Researcher: The target is a bacterial DUF1844 domain-containing protein: MSQTTENKNQKLFMYLVGTFQSSAWIALGKMKNPMTKKVEKNINQASFYIDLLDMIEVKMKGNLSEYEEQLLINTVSELKMSFMDEKDKMGNNIVQKNDDNNDLISQTNENLSYDKTGEE

The starting nanobody, numbered sequentially rather than by an antibody scheme, is: QVQLVESGGGLVQAGGSLRLSCAASGFTDGIRWMRWYRQAPGKEREWVAAINTDGGSTYYADSVKGRFTISRDNAKNTVYLQMNSLKPEDTAVYYCNVDTRFGLGDWDFYWGQGTQVTVSA

Structure prediction before any mutation:
Amino acid sequence: MSQTTENKNQKLFMYLVGTFQSSAWIALGKMKNPMTKKVEKNINQASFYIDLLDMIEVKMKGNLSEYEEQLLINTVSELKMSFMDEKDKMGNNIVQKNDDNNDLISQTNENLSYDKTGEE
Amino acid sequence: QVQLVESGGGLVQAGGSLRLSCAASGFTDGIRWMRWYRQAPGKEREWVAAINTDGGSTYYADSVKGRFTISRDNAKNTVYLQMNSLKPEDTAVYYCNVDTRFGLGDWDFYWGQGTQVTVSA
């Protein structure tokens, strides 16, 4: 492999990581989606891009420079932390258990507590 | 069941040294990376150092390179951060992190509770 080809591949690798990183941040609602021009969340899509970055690290182990590996590991670490935070927020917004009528419940408008319907 | 326990923080004068420890337990999946991060009051969390459990490769942020050394004791499943030539800028809560990367959507990312390092002028 020529030295020129190796240099191009390193640049393309950095671009690829940056592209998936940006896509993950967009899906986490941390950046505006350039196509819709809105900030929107898609947690499943975020997980997909994070998994792609994880897979790249595993498949390319031993073939990355120290800097490339350091960048990738830090990138994945920050994305995973933000993903878990957003996943926790989504869990809190969907449904919370209600042992009584409408006491301490954080709720959506369409949710009816199944627990209050009976002697459960 | 999974537990990370950091220790070794404290108050030290500038130019001093501290050794942080992170004991990992309850991990049945392979640990691939162990890392140290730190967060000073009012600042973003920043990466400090990382060690690969497979080959022992180590990586450092520029701000600590040459002063900090990450190492691992496989027998104790413990990772250390030897911090020398400490500066007031190193004052932060230090967090241990473990990465057990597995397939799509199955990865786990674990933190300890943190240990305070305070470096006085």

Modeller: The structures and binding effects here are plausible, but all are computed predictions, not measurements.

Researcher: The first trial is R35->N in the binder's CDR1. How does it stack up against the starting baseline?

Modeller: It is predicted to fall behind. R35 hydrogen-bonds to target S77, whereas the variant has no reliable placement on the target. Asparagine may be too short to make that bond, and R35 stays.

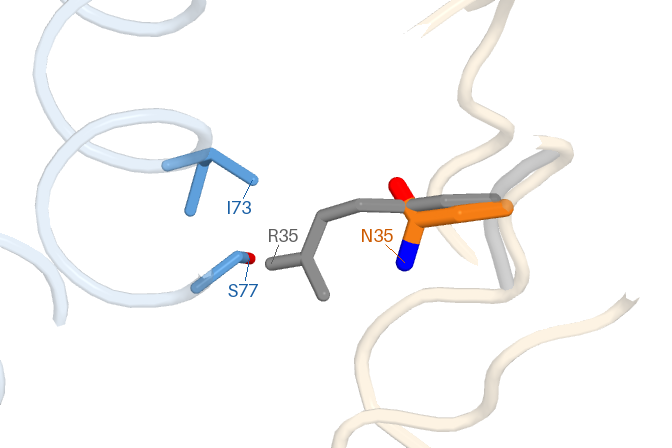
R35->N, overlaid on the earlier pose, with the old side chain gray, the new one orange, and target I73 and S77 blue. Dashes in these pictures mark polar contacts in a single prediction; the text goes by what most predictions agree on, which may be fewer bonds.

Researcher: Does D99->W in CDR3 weaken or strengthen binding?

Modeller: It weakens predicted binding, so it is dropped. D99 forms a salt bridge with target K80, despite lying near the target's negatively charged D54. Tryptophan leaves the binding arrangement uncertain, perhaps because it removes that charge pairing and adds bulk.

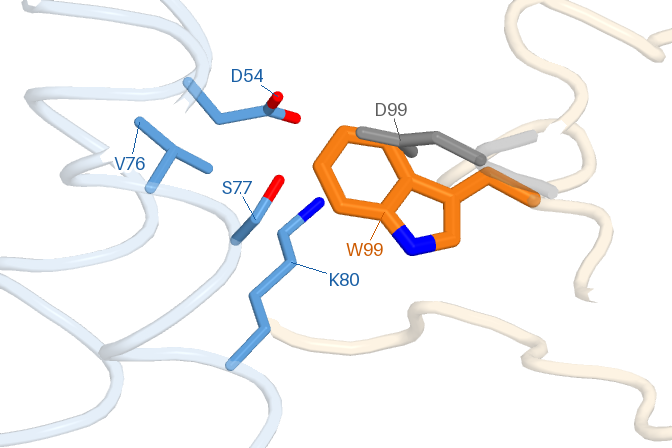
D99->W with target D54, V76, S77 and K80.

Researcher: True or false: T53->V in CDR2, together with D99->E, would cost some binding.

Modeller: False; predicted binding improves greatly, and the pair enters the baseline. Binder position 53 makes no consistent contact before or after. E99 remains near target D54 and keeps the K80 salt bridge, but now also rests against that lysine. The binder shifts, bringing its W107 against target S47 and D51, while its R101 and L104 lose packing with target D54 and D51, respectively. Glutamate's extra reach may help, though neither mutation is tested alone.

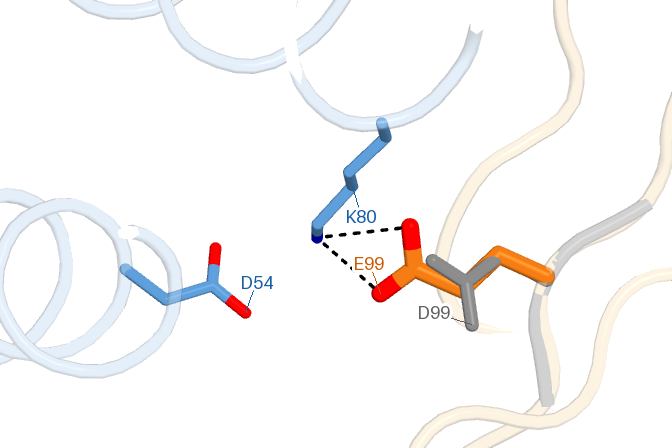
D99->E with target D54 and K80, the old binder overlaid on the new pose.

Researcher: After R32->N in CDR1 and Y59->S in CDR2, how well does the nanobody bind?

Modeller: About as well as before, by prediction, so the baseline stands. Binder position 32 loses salt bridges to target D54 and E57, but also sheds a like charge near target K80, which may compensate. S59 still lies against target Q70 and I73, trading contact with E69 for a hydrogen bond to the Q70 backbone. Binder Y60 loses its backbone bond to Q70.

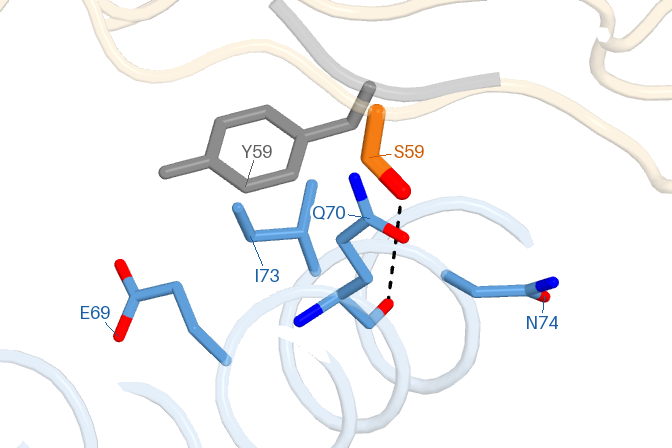
Y59->S with target E69, Q70, I73 and N74.

Researcher: How does A50->V in CDR2 with F109->I in CDR3 compare with the baseline?

Modeller: It is modelled far behind, and neither is kept. Binder position 50 only grazes the target either way. F109 lies against target K80 and M84, while isoleucine reaches only K80. Binder W107 also loses its contacts with target S47, D51 and D54. The broad ring may cover this helical surface better than a branched side chain, but the valine could share the blame.

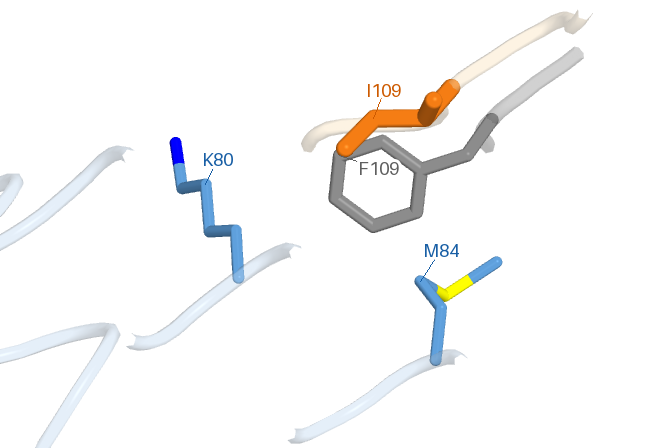
F109->I with target K80 and M84.

Researcher: Does Y59->F, combined with W107->Y in CDR3, weaken or strengthen binding?

Modeller: Neither; predicted binding is steady, and the baseline is unchanged. F59 loses the hydrogen bond to target E69 but still covers E69, Q70 and I73, suggesting the hydroxyl is dispensable here. Y107 stays against target I50, D51, K80 and F83, giving up S47 and the bond to D54 while forming hydrogen bonds to D51.

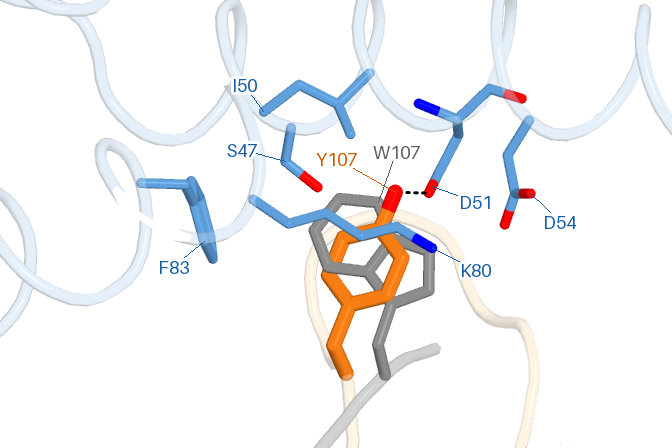
W107->Y with target S47, I50, D51, D54, K80 and F83.

Researcher: True or false: R32->L with W107->L would cost the binder some binding.

Modeller: True, the predicted loss is large, and both are discarded. In the baseline, R32 pairs with target D54 and E57, and W107 spreads across target S47, I50, D51, K80 and F83. The variant has no trustworthy bound structure. Since an earlier variant tolerates losing R32, the missing aromatic ring is the likelier cause, but the effects are not separated.

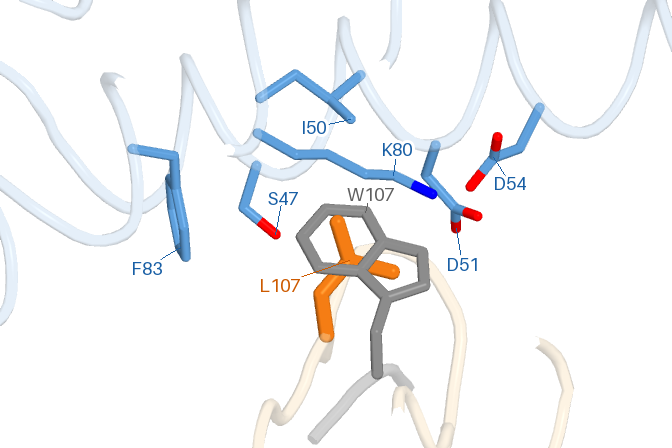
W107->L with target S47, I50, D51, D54, K80 and F83.

Researcher: After W33->Y in CDR1, how well does it bind?

Modeller: Better than before, by prediction, making this the new baseline. W33 contacts only target I73. Tyrosine keeps that contact, leans against target E57 and hydrogen-bonds to it, so a ring with a polar tip seems to suit this mixed patch. As the binder shifts, its R35, W107 and F109 gain packing with target S77, M84 and M81, respectively, and W107 leaves target S47, D51 and D54.

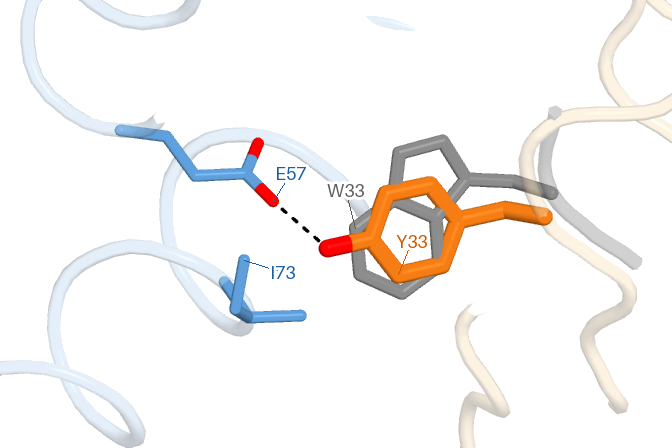
W33->Y with target E57 and I73.

Researcher: How does R35->D with A50->P stack up?

Modeller: Far behind in predicted binding, so the baseline holds. R35 lies against target S77 and bonds to it, while A50 just brushes target I73. The variant cannot be placed with confidence. Aspartate might seem a better neighbour for target K80, but it lacks arginine's reach, and proline may distort the binder's strand. Either could be responsible.

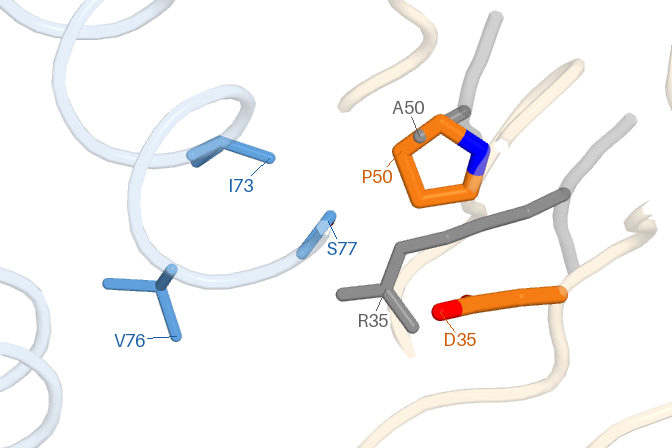
R35->D and A50->P with target I73, V76 and S77.

Researcher: Does W107->Y alone weaken or strengthen binding on this baseline?

Modeller: It sharply weakens predicted binding, and W107 stays. Tryptophan sits against target I50, K80, F83 and M84, whereas tyrosine offers only a hydrogen bond to D51. Binder R35, W47 and F109 also lose packing, though binder W111 gains target M84. The same mutation is tolerated earlier alongside Y59->F, so its effect apparently depends on the surrounding sequence and pose.

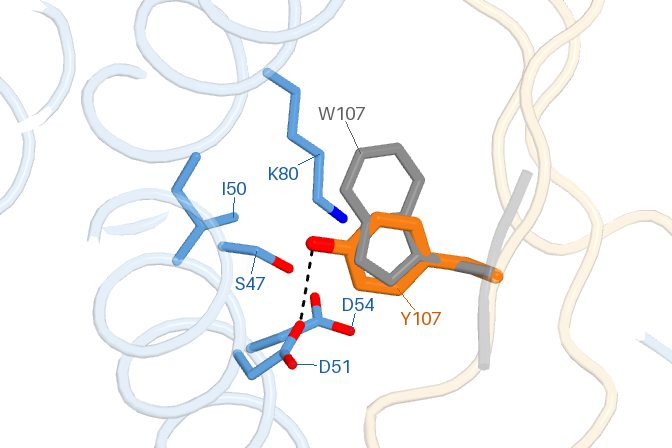
W107->Y with target S47, I50, D51, D54 and K80, the old binder overlaid on the new pose.

Researcher: True or false: G105->W in CDR3 would cost some binding.

Modeller: False; predicted binding is about the same, and the mutation is not carried forward. Glycine and tryptophan both merely skim target D51, so the added bulk appears to find nothing useful to grip.

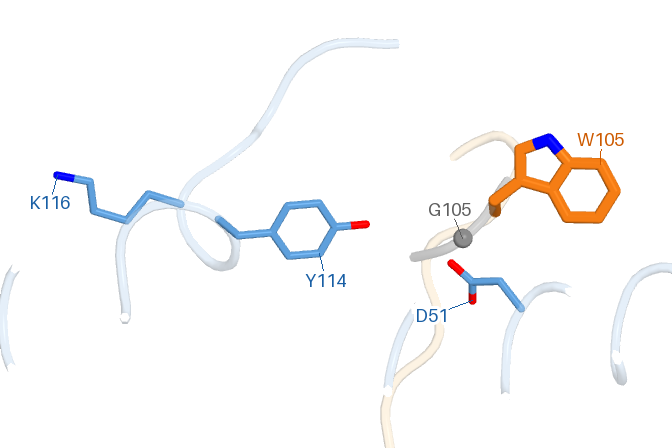
G105->W with target D51, Y114 and K116.

Researcher: After Y33->H, how well does the nanobody bind?

Modeller: Much less well, according to the prediction, so Y33 remains. Histidine keeps the hydrogen bond to target E57 but no longer nestles against E57 or I73. Binder W47 loses target E78, while binder W107 gains a bond to target D51. The hydrogen bond at position 33 seems insufficient without the larger ring's packing.

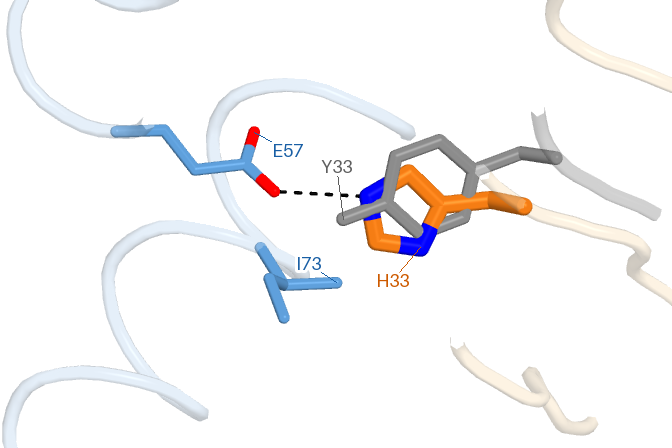
Y33->H with target E57 and I73.

Researcher: How does Y33->W with G55->S in CDR2 compare with the baseline?

Modeller: It is predicted to trail, and neither is adopted. Tryptophan keeps target I73 but loses E57, and S55 only brushes target K61. The pose shifts: binder W107 returns from target M84 to S47, D51 and D54, binder R32 loses its salt bridge to E57, and binder R35 loses packing with target S77. Undoing the earlier gain at position 33 probably explains this, although the serine is not tested alone.

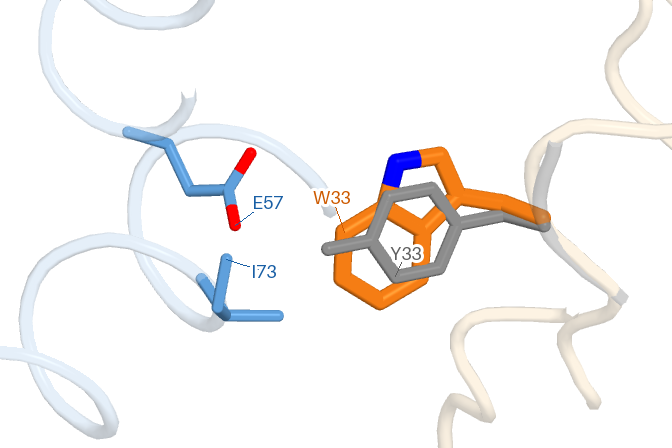
Y33->W with target E57 and I73, the old binder overlaid on the new pose.

Researcher: Does Y59->Q weaken or strengthen binding?

Modeller: It greatly weakens modelled binding, so Y59 stays. Its ring lies across target E69, Q70 and I73, and with glutamine no dependable complex emerges. Ring loss is an incomplete explanation, since serine is tolerated alongside R32->N on an earlier baseline. The contacts don't explain the difference.

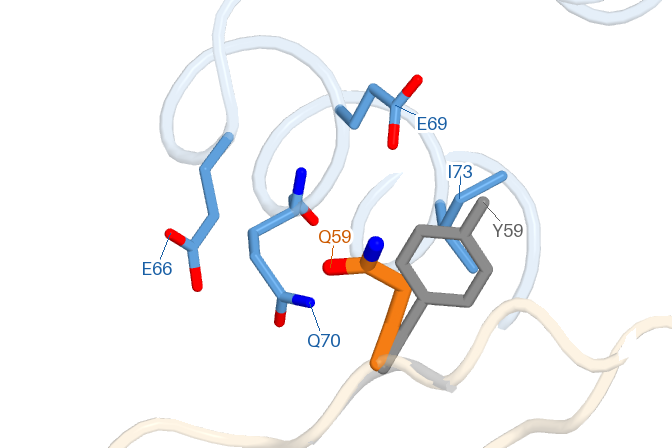
Y59->Q, overlaid on the earlier pose, with target E66, E69, Q70 and I73.

Researcher: True or false: M34->W in CDR1 with G105->Y would cost some binding.

Modeller: False; it gains predicted binding, and both join the baseline. Binder position 34 has no consistent target contact either way. Y105 settles against target D51 and M55, where glycine only skims D51. Binder R32 loses its salt bridge to target D54, but like-charge encounters also disappear between R32 and target K80, and between binder E99 and target D54. The tyrosine's fit may help, although tryptophan there brings no gain, and an indirect effect of W34 remains possible.

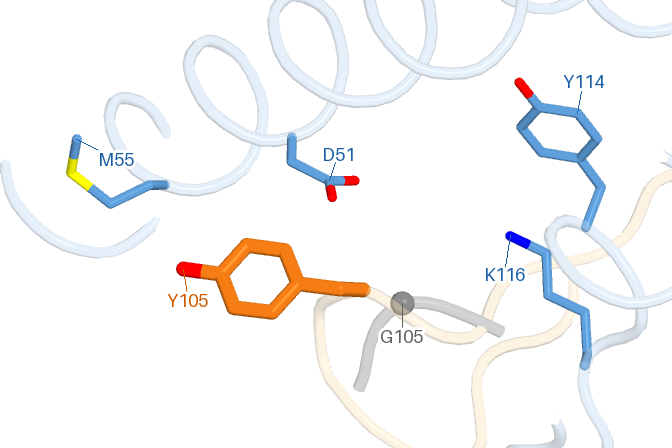
G105->Y with target D51, M55, Y114 and K116.

Researcher: Which design is best overall?

Modeller: The one carrying W33->Y, M34->W, T53->V, D99->E and G105->Y. It is predicted to bind far better than the start, with a confidently modelled interface: QVQLVESGGGLVQAGGSLRLSCAASGFTDGIRYWRWYRQAPGKEREWVAAINVDGGSTYYADSVKGRFTISRDNAKNTVYLQMNSLKPEDTAVYYCNVETRFGLYDWDFYWGQGTQVTVSA

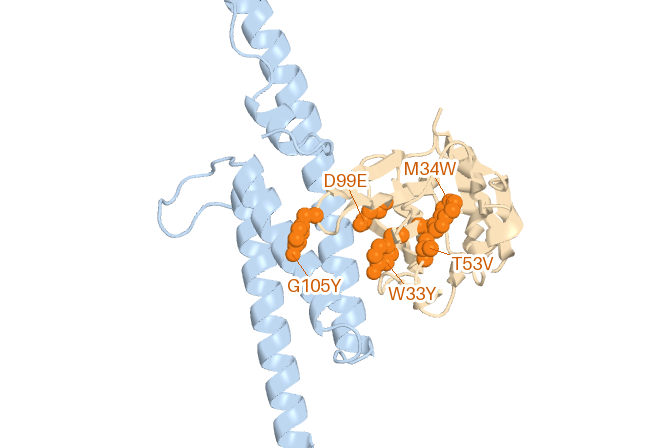
The final complex, with the target pale blue, the binder pale orange and side chains that differ from the start as orange spheres.

Researcher: What does this target want from a binder?

Modeller: The predictions favor aromatic side chains spread over its helices. Binder W107 and F109 together cover target K80, M81, F83 and M84, with framework Y37, R45 and W111 also meeting M81. Binder Y33 combines packing against target I73 with a hydrogen bond to E57, and binder Y59 covers target E69, Q70 and I73.

They also favor long, charged side chains: binder R35 reaching target S77, binder E99 pairing with target K80, and binder R32 and R101 facing the target's acidic D54 and E57 patch. Tyrosine at binder position 105 extends the interface to target D51 and M55, though it and E99 each show a benefit only alongside another mutation.

They argue against short polar replacements for binder R35, tryptophan at 99, histidine at 33 and glutamine at 59. Shrinking the rings at 107 or 109 is risky, and a swap tolerated in one pose may be costly in another.